# Swapping residues in a nanobody against an Immunity protein 63 domain-containing protein

The target, an Immunity protein 63 domain-containing protein: MKTIKELQNELLRIGQIINANEDYLRIGEGVDVIIDVKIHGDEYHYIVIERGNEQKRIITNSSFELMFLFISSAAFSLSSRYAANNKIPGQDFRRLMFQHYLELLRRIGPRWEKRGQQKIDEILKKYPYEDE

The starting nanobody, numbered sequentially like the target: QVQLVETGGGLVQAGGSLRLSCVASGGTSRILVVGWFRQAPGKERDFVAGIIMANGTTYYQDSVKGRFTISRDNAKNTVYLQMNSLKPEDTAVYYCKAYLGDIPFGLLDGTVWGRGTLVTVSS

Folding the sequences together gives this model.
């Protein structure tokens, strides 16, 4: 089990590898949306708080899975900007965005890229690409 | 569930201006990317402009760049399309589209379309 301070330090370190906006990586800080982490026994609780109200809670005993939730959000911010700046007419916006998102995760390491690919596969099974 | 309503369409002479609004309701924190699309009679739906809600990044189809401006007002859950120097070829039904995200992952999953608003540009 990692402490909250150890998690915060590791998130910021990983974020630097992809030049992430650190606001996406801060635990328990924010304005309209706050992401908090609580430790109960051997479980991490990832808690999304919007305007003071808990909206979602994800429980895991894996520090990797916990950190992936933060890193994925930060990587989305970067990859959405990349897709916007390089938009291909007629193509689903997500194609270029997902491609760059995986590239960012690969810079961190192949385990991160594989985990991101798994999430994208889940999304595409339910929401296939829809080119224009 | 997220719903989008477009307003601001109408009849305008060439060279004129209109501002379209896309007002969102229901779970608006899930809206991560908004785009404007248009469909001219007998044509396929075509991309016009888009905005990344978190950071304000905008992007445009080449034919509207410099004439159209997409913007947002997060307090009103509204995305605007300011259309200047309108041409008859801009005549179309304009739709807004929201790409929704699963908040912890931030990745785009589903989409929602508005019902559209007609813009007619006369010569």
């Amino acid at each position: 089990m990692k402490t909250i301070k150890e998690l915060q330090n590791e998130l910021l370190r990983i974020g630097q590898i992809i030049n992430a906006n650190e606001d996406y990586l801060r635990i328990g800080e924010g304005v309209d949306v706050i992401i908090d982490v609580k430790i109960h026994g051997d479980e991490y609780h990832y808690i999304v708080i919007e305007r003071g109200n808990e909206q979602k809670r994800i429980i895991t005993n894996s520090s990797f899975e916990l950190m992936f939730l933060f890193i994925s959000s930060a990587a989305f911010s970067l990859s959405s900007r990349y897709a916007a700046n390089n938009k291909i007419p007629g193509q689903d916006f997500r194609r270029l965005m997902f491609q760059h998102y995986l590239e960012l995760l690969r810079r961190i390491g192949p385990r991160w890229e594989k985990r991101g690919q798994q999430k994208i596969d889940e999304i595409l099974k339910k929401y296939p690409y829809e080119d224009e | 569930q997220v719903q989008l309503v477009e307003t601001g369409g109408g009849l305008v002479q060439a060279g004129g201006s209109l501002r379209l609004s896309c007002v969102a309701s229901g779970g608006t924190s899930r809206i991560l990317v908004v785009g404007w699309f248009r469909q001219a009679p007998g044509k396929e739906r075509d991309f016009v402009a888009g905005i990344i809600m978190a950071n304000g990044t905008t992007y445009y189809q080449d034919s509207v760049k410099g004439r159209f401006t997409i913007s947002r007002d997060n307090a009103k859950n509204t995305v605007y399309l300011q259309m200047n120097s309108l041409k008859p070829e801009d005549t179309a039904v304009y739709y807004c589209k929201a790409y929704l995200g699963d908040i912890p992952f931030g990745l785009l999953d589903g989409t929602v379309w508005g019902r559209g608003t007609l813009v007619t540009v006369s010569s």

All structures and changes in binding described here were predicted, not measured.

## Ala54 to Arg, Pro104 to Leu

Computed against the starting design, Ala54 to Arg with Pro104 to Leu was positive for binding and became the running best. In CDR2, Arg54 packed against target Tyr24, which alanine had only grazed, and hydrogen-bonded to target Ser73. In CDR3, Leu104 kept proline's contacts with target Lys56 and Ile58 but lost Tyr46. Arginine's reach may have helped, though neither swap was tested alone.

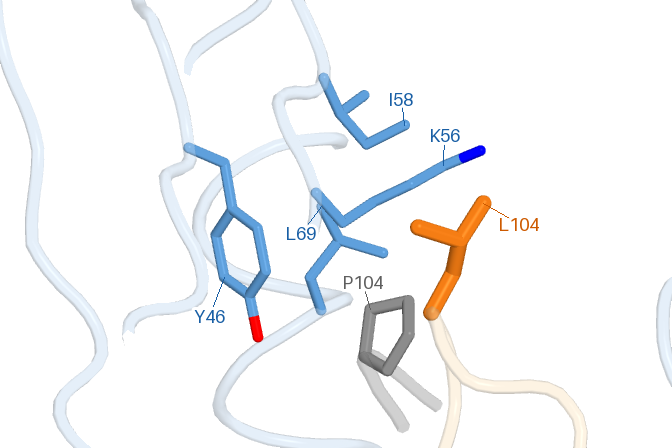
Pro104 to Leu (old side chain gray, new orange) beside target Tyr46, Lys56 and Ile58 (blue). Throughout, dashed lines are the polar contacts of just the one model drawn; the discussion ignores those that don't recur across predictions.

## Leu32 to Phe, Gly106 to Ala

The binder was altered by Leu32 to Phe and Gly106 to Ala, and its predicted grip loosened. Position 32 in CDR1 left target Phe76 for Ser80 and Met97, while Ala106 settled against Phe76. Hydrogen bonds from binder Arg54 and Phe105 disappeared, suggesting that the added bulk disturbed neighboring contacts.

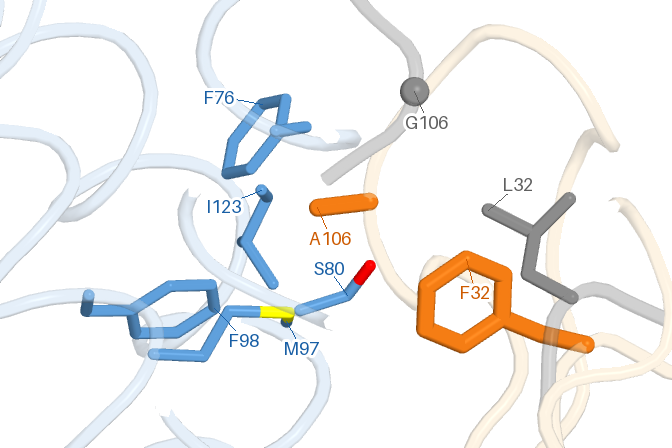
Leu32 to Phe and Gly106 to Ala, with target Phe76, Ser80 and Met97.

## Leu104 to Ala, Gly106 to Ala

The variant with Leu104 and Gly106 both swapped to Ala showed poorer predicted binding. Ala104 traded packing on target Lys56 and Ile58 for backbone hydrogen bonds to Tyr46 and Ser73, and Ala106 met target Ser73 and Phe76. Binder Arg54 and Thr57 lost hydrogen bonds, perhaps outweighing those gains.

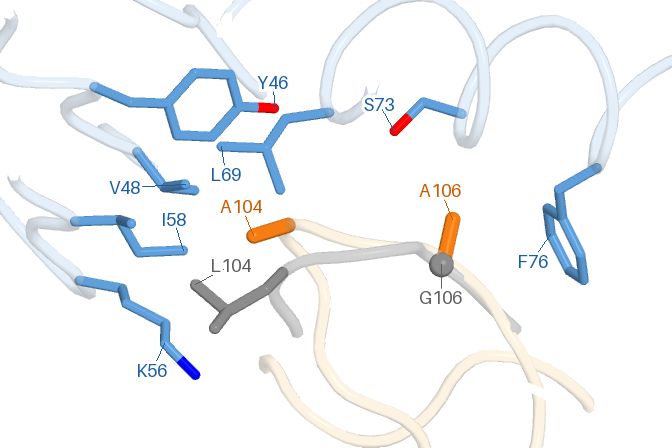
Leu104 to Ala and Gly106 to Ala, with target Tyr46, Ser73 and Phe76.

## Asn55 to Asp, Tyr99 to Thr, Leu104 to Ala

Swapping Asn55 to Asp, Tyr99 to Thr and Leu104 to Ala increased predicted affinity, and all three were carried forward. Asp55 formed a salt bridge with target Arg81, which neutral asparagine had only brushed. Ala104 again bonded through its backbone to target Tyr46 and Ser73. These gains plausibly offset position 99 losing target Phe93 and Glu132.

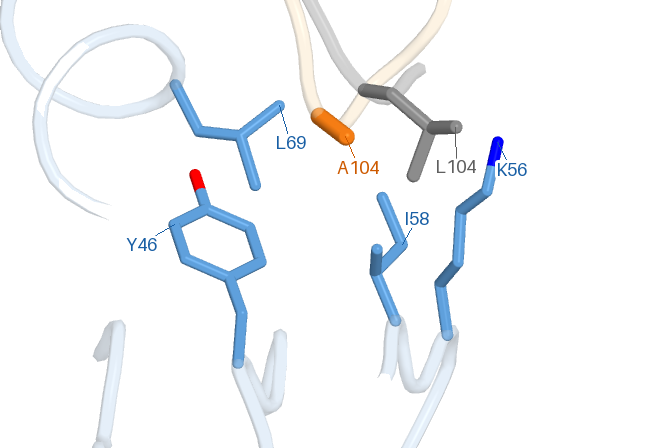
Leu104 to Ala, with target Tyr46, Lys56 and Ile58.

## Asp102 to Gln, Gly106 to Val

Computed against the running best, Asp102 to Gln with Gly106 to Val was strongly negative for binding. Glutamine removed the charge that had paired with target Lys56 and Lys119. The variant could not be placed reliably on the target, so the cause remained uncertain.

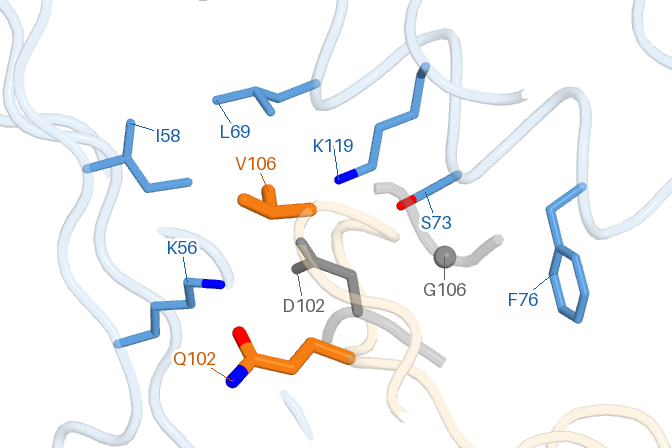
Asp102 to Gln and Gly106 to Val, overlaid on the earlier pose, with target Lys56, Phe76 and Lys119.

## Thr99 to Tyr, Thr111 to His

Thr99 to Tyr and Thr111 to His tightened the modelled grip, giving a new running best. Neither threonine had engaged the target consistently. The longer side chains did: restored Tyr99 lay against target Phe93, and His111 hydrogen-bonded to target Glu130. The gain came despite binder Asp55 losing its salt bridge.

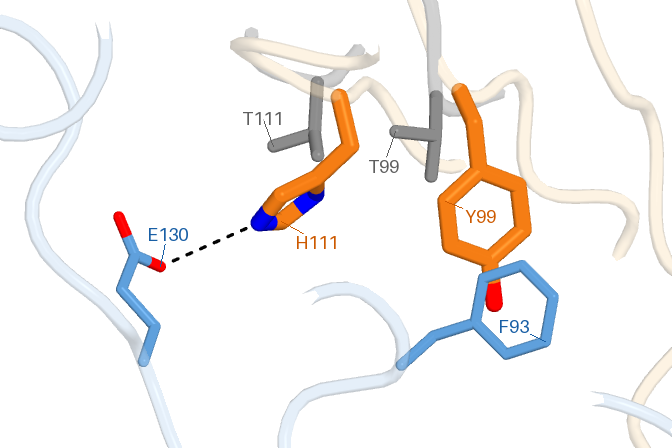
Thr99 to Tyr and Thr111 to His, with target Phe93 and Glu130.

## Arg54 to Ile, Gly106 to Pro

The Arg54 to Ile, Gly106 to Pro variant showed about the same predicted binding and was not kept. Ile54 held target Tyr24 and exchanged target Val33 for Phe76, while Pro106 packed against target Ser73 and Phe76. Binder Asp55 regained its salt bridge but left Tyr24, a seemingly even trade.

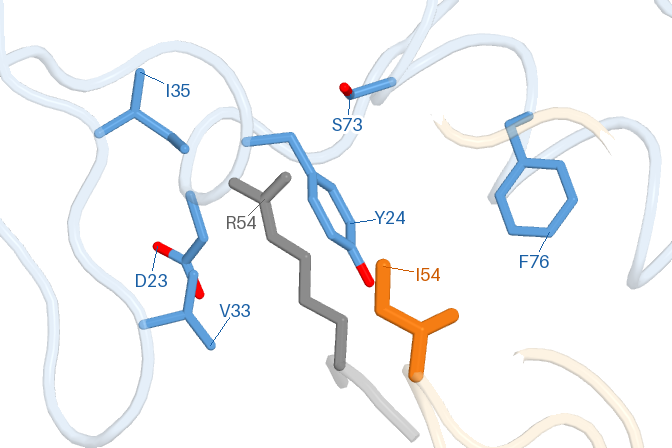
Arg54 to Ile, with target Tyr24, Val33 and Phe76.

## Arg54 to Trp, Ala104 to Gln, Asp109 to Tyr

Together, Arg54 to Trp, Ala104 to Gln and Asp109 to Tyr sharply decreased predicted affinity. Trp54 left target Tyr24 for Ser80, Gln104 bonded to target Tyr46 instead of Ser73, and Tyr109 lost target Arg94 and Ile123. The binder shifted, possibly to accommodate the larger side chains.

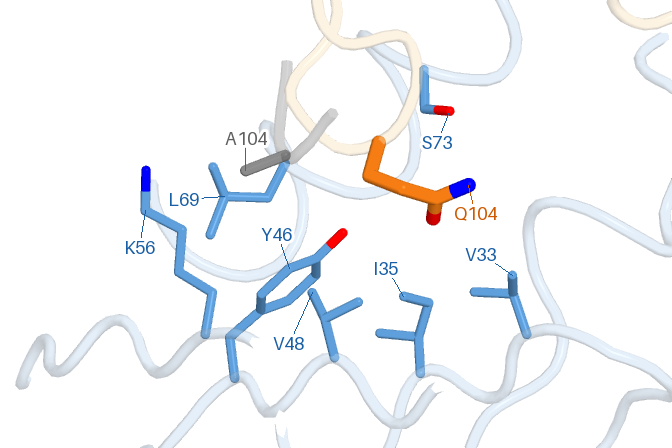
Ala104 to Gln, with target Tyr46, Lys56 and Ser73.

## Tyr59 to Trp, Asp102 to Glu, Ala104 to Gly

Tyr59 to Trp, Asp102 to Glu and Ala104 to Gly were computed to be strongly negative for binding. Trp59 lost tyrosine's hydrogen bond to the backbone of target Arg81. Glu102 preserved the salt bridge to target Lys56, but neither it nor Gly104 packed against that lysine, hinting that fit mattered alongside charge.

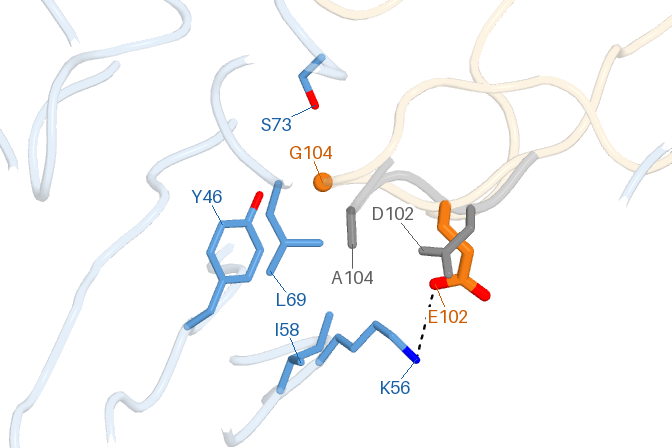
Asp102 to Glu and Ala104 to Gly, with target Lys56 and Ser73.

## Ser29 to Asn, Val33 to Ile, Gly106 to Ser

Altering the binder by Ser29 to Asn, Val33 to Ile and Gly106 to Ser left its predicted grip roughly unchanged, so the running best stood. Both CDR1 swaps preserved their contacts. The new hydroxyl at 106 came with a hydrogen bond to target Ser73, but binder Ala104 lost its own bond to that serine.

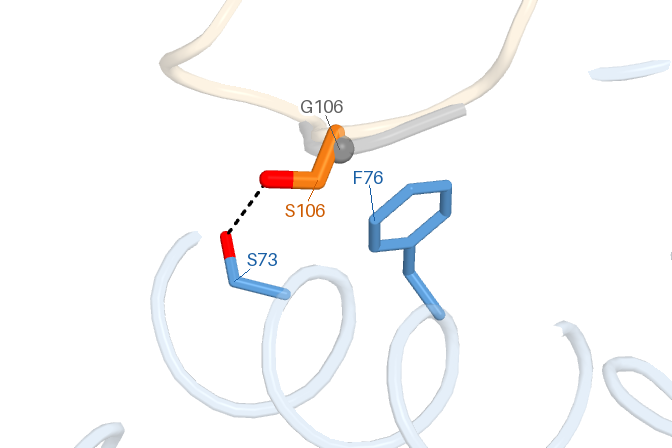
Gly106 to Ser, with target Ser73 and Phe76.

## Leu32 to Tyr, Ile103 to Thr

The Leu32 to Tyr, Ile103 to Thr variant showed poorer modelled binding. Tyr32 made fuller contact with target Phe76, while Thr103 retained target Val48 but lost target Val33. A smaller, more polar side chain probably suited those valines less well.

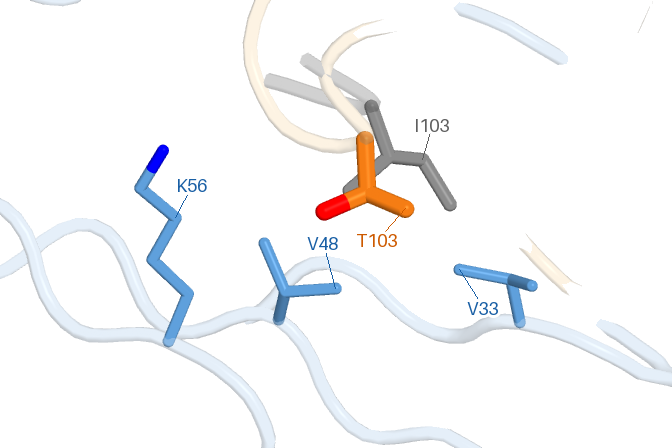
Ile103 to Thr, with target Val33, Val48 and Lys56.

## Phe105 to Leu, Gly106 to Leu

Within CDR3, Phe105 to Leu with Gly106 to Leu greatly decreased predicted affinity. Leu105 lost the ring's packing against target Phe68 and Leu69, along with the backbone bond to Ser72. Leu106 reached target Tyr24, Ser73 and Phe76, apparently without compensating.

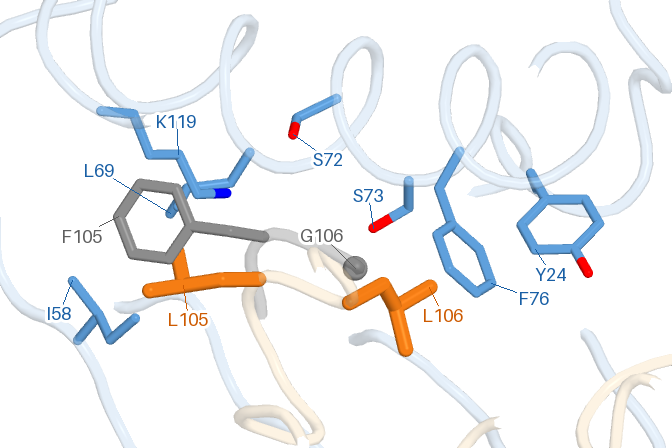
Phe105 to Leu and Gly106 to Leu, with target Leu69, Ser72 and Phe76.

## Asp55 to Gly, Leu108 to His, Asp109 to Ser

Against the running best, Asp55 to Gly, Leu108 to His and Asp109 to Ser were strongly negative for computed binding. Gly55 gave up hydrogen bonds to target Tyr24 and Ser77, the more polar His108 lost target Phe76 and Phe93, and Ser109 lost target Ile123. Any of these could have contributed.

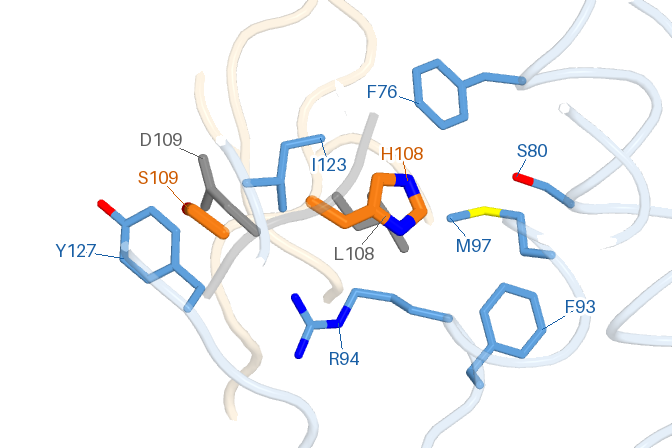
Leu108 to His and Asp109 to Ser, with target Phe76, Phe93 and Ile123.

## Tyr59 to Phe, Leu107 to Lys

With Tyr59 to Phe and Leu107 to Lys, the predicted grip loosened greatly. Leu107 had nestled among target Phe98, Tyr101, Lys119 and Ile123. Lysine lost that packing and put a positive charge near Lys119, the likely main cost. Phe59, lacking a hydroxyl, lost the bond to target Arg81.

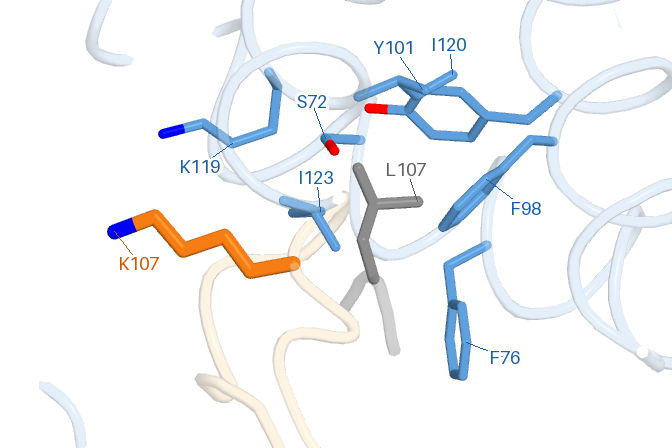
Leu107 to Lys, with target Phe98, Tyr101, Lys119 and Ile123.

## Ser29 to Tyr, Leu108 to Lys, Asp109 to Ser

The variant carrying Ser29 to Tyr, Leu108 to Lys and Asp109 to Ser showed much poorer predicted binding. Tyr29 leaned on target Gln55, and Ser109 lost the backbone bond to target Arg94. Lys108 kept leucine's target neighbors, Phe76, Phe93, Arg94 and Met97, but burying a positive charge among them was probably costly.

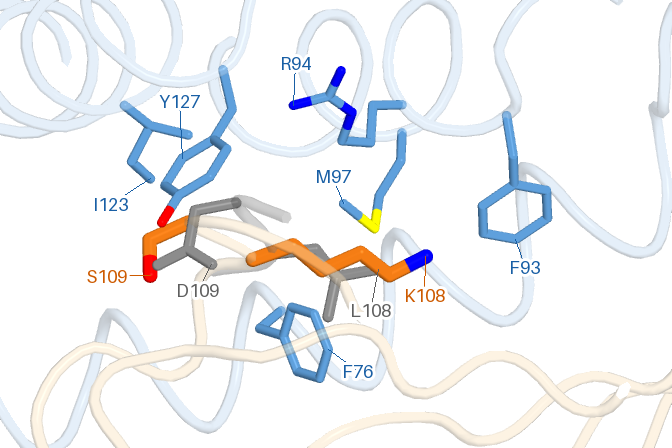
Leu108 to Lys and Asp109 to Ser, with target Phe93, Arg94 and Met97.

## Gly106 to Ser, Asp109 to Tyr

Gly106 to Ser with Asp109 to Tyr decreased modelled affinity. Ser106 again bonded to target Ser73, while Tyr109 kept target Arg94 and Tyr127 but lost Ile123. Because Ser106 had appeared in a neutral variant, tyrosine was the likelier cause.

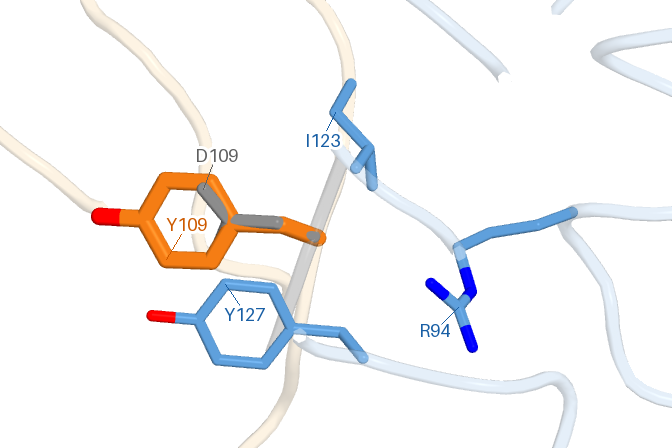
Asp109 to Tyr, with target Arg94, Ile123 and Tyr127.

## Leu32 to Met, Tyr59 to Phe, Gly106 to Lys

Leu32 to Met, Tyr59 to Phe and Gly106 to Lys were positive for computed binding and were kept. Met32 and Lys106 packed against target Phe76, which their predecessors had only skimmed, and Lys106 also met target Ser73. Their flexibility may have eased the fit. Phe59 exchanged target Arg81 for Lys87 and Phe93.

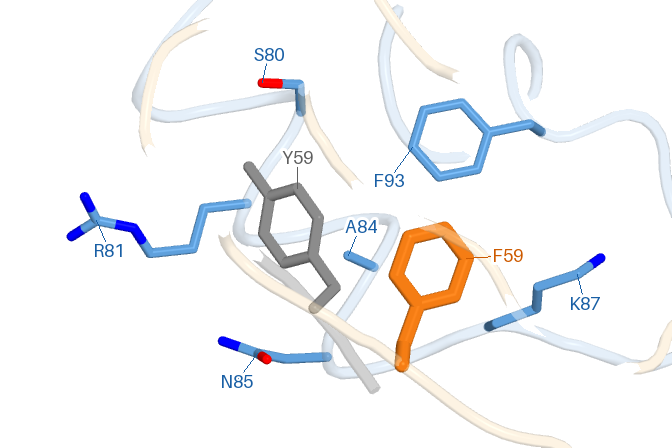
Tyr59 to Phe, with target Arg81, Ala84, Lys87 and Phe93.

## Lys97 to Asn, Phe105 to Tyr, Asp109 to Gly

The binder was altered by Lys97 to Asn, Phe105 to Tyr and Asp109 to Gly, and its predicted grip loosened sharply. Asn97 lost a marginal contact, while Tyr105 kept the ring's partners and added a hydrogen bond to target Arg115. Gly109 gained a backbone bond to target Arg94 but lost packing against Ile123 and Tyr127, perhaps the larger effect.

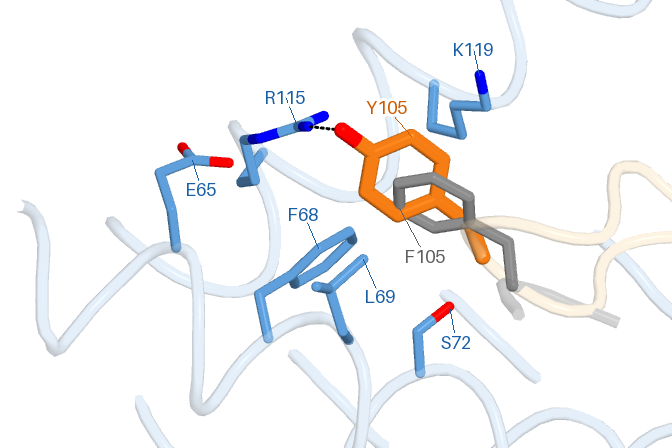
Phe105 to Tyr, with target Phe68, Leu69 and Arg115.

## What the predictions favor

The best design combined Leu32 to Met, Ala54 to Arg, Asn55 to Asp, Tyr59 to Phe, Pro104 to Ala, Gly106 to Lys and Thr111 to His. It was predicted to bind far better than the start, with a confidently modelled interface.

Its sequence: QVQLVETGGGLVQAGGSLRLSCVASGGTSRIMVVGWFRQAPGKERDFVAGIIMRDGTTFYQDSVKGRFTISRDNAKNTVYLQMNSLKPEDTAVYYCKAYLGDIAFKLLDGHVWGRGTLVTVSS

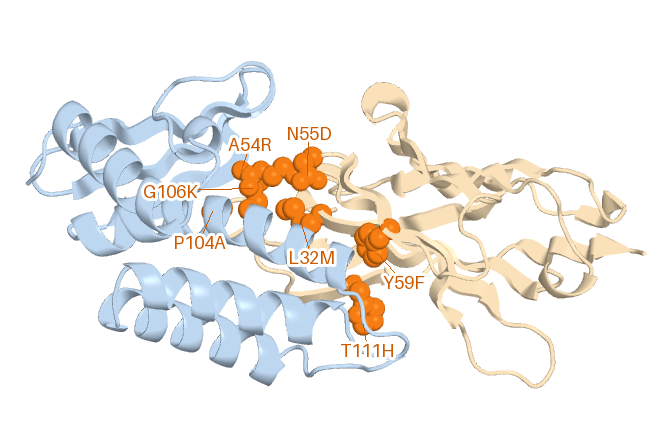
The final complex, with the target pale blue, the binder pale orange and changed side chains as orange spheres.

The predictions favored a hydrophobic CDR3: Ile103 on target Val48, Phe105 on target Phe68 and Leu69, Leu107 on target Phe98 and Tyr101, and Leu108 on target Phe76 and Phe93. Around it, they favored aspartates at binder positions 55 and 102, facing target Arg81 and Lys56, and Arg54 reaching target Tyr24 and Ser73. Aromatic rings at binder positions 59 and 99 covered target Phe93. Binder position 106 followed no simple size rule.

The swaps to avoid appeared to be lysine at binder position 107 or 108, polar residues at 103 or 108, and replacements of Asp102, Phe105 or Asp109. Every such variant fared worse, though always alongside other swaps, so each preference remains an inference.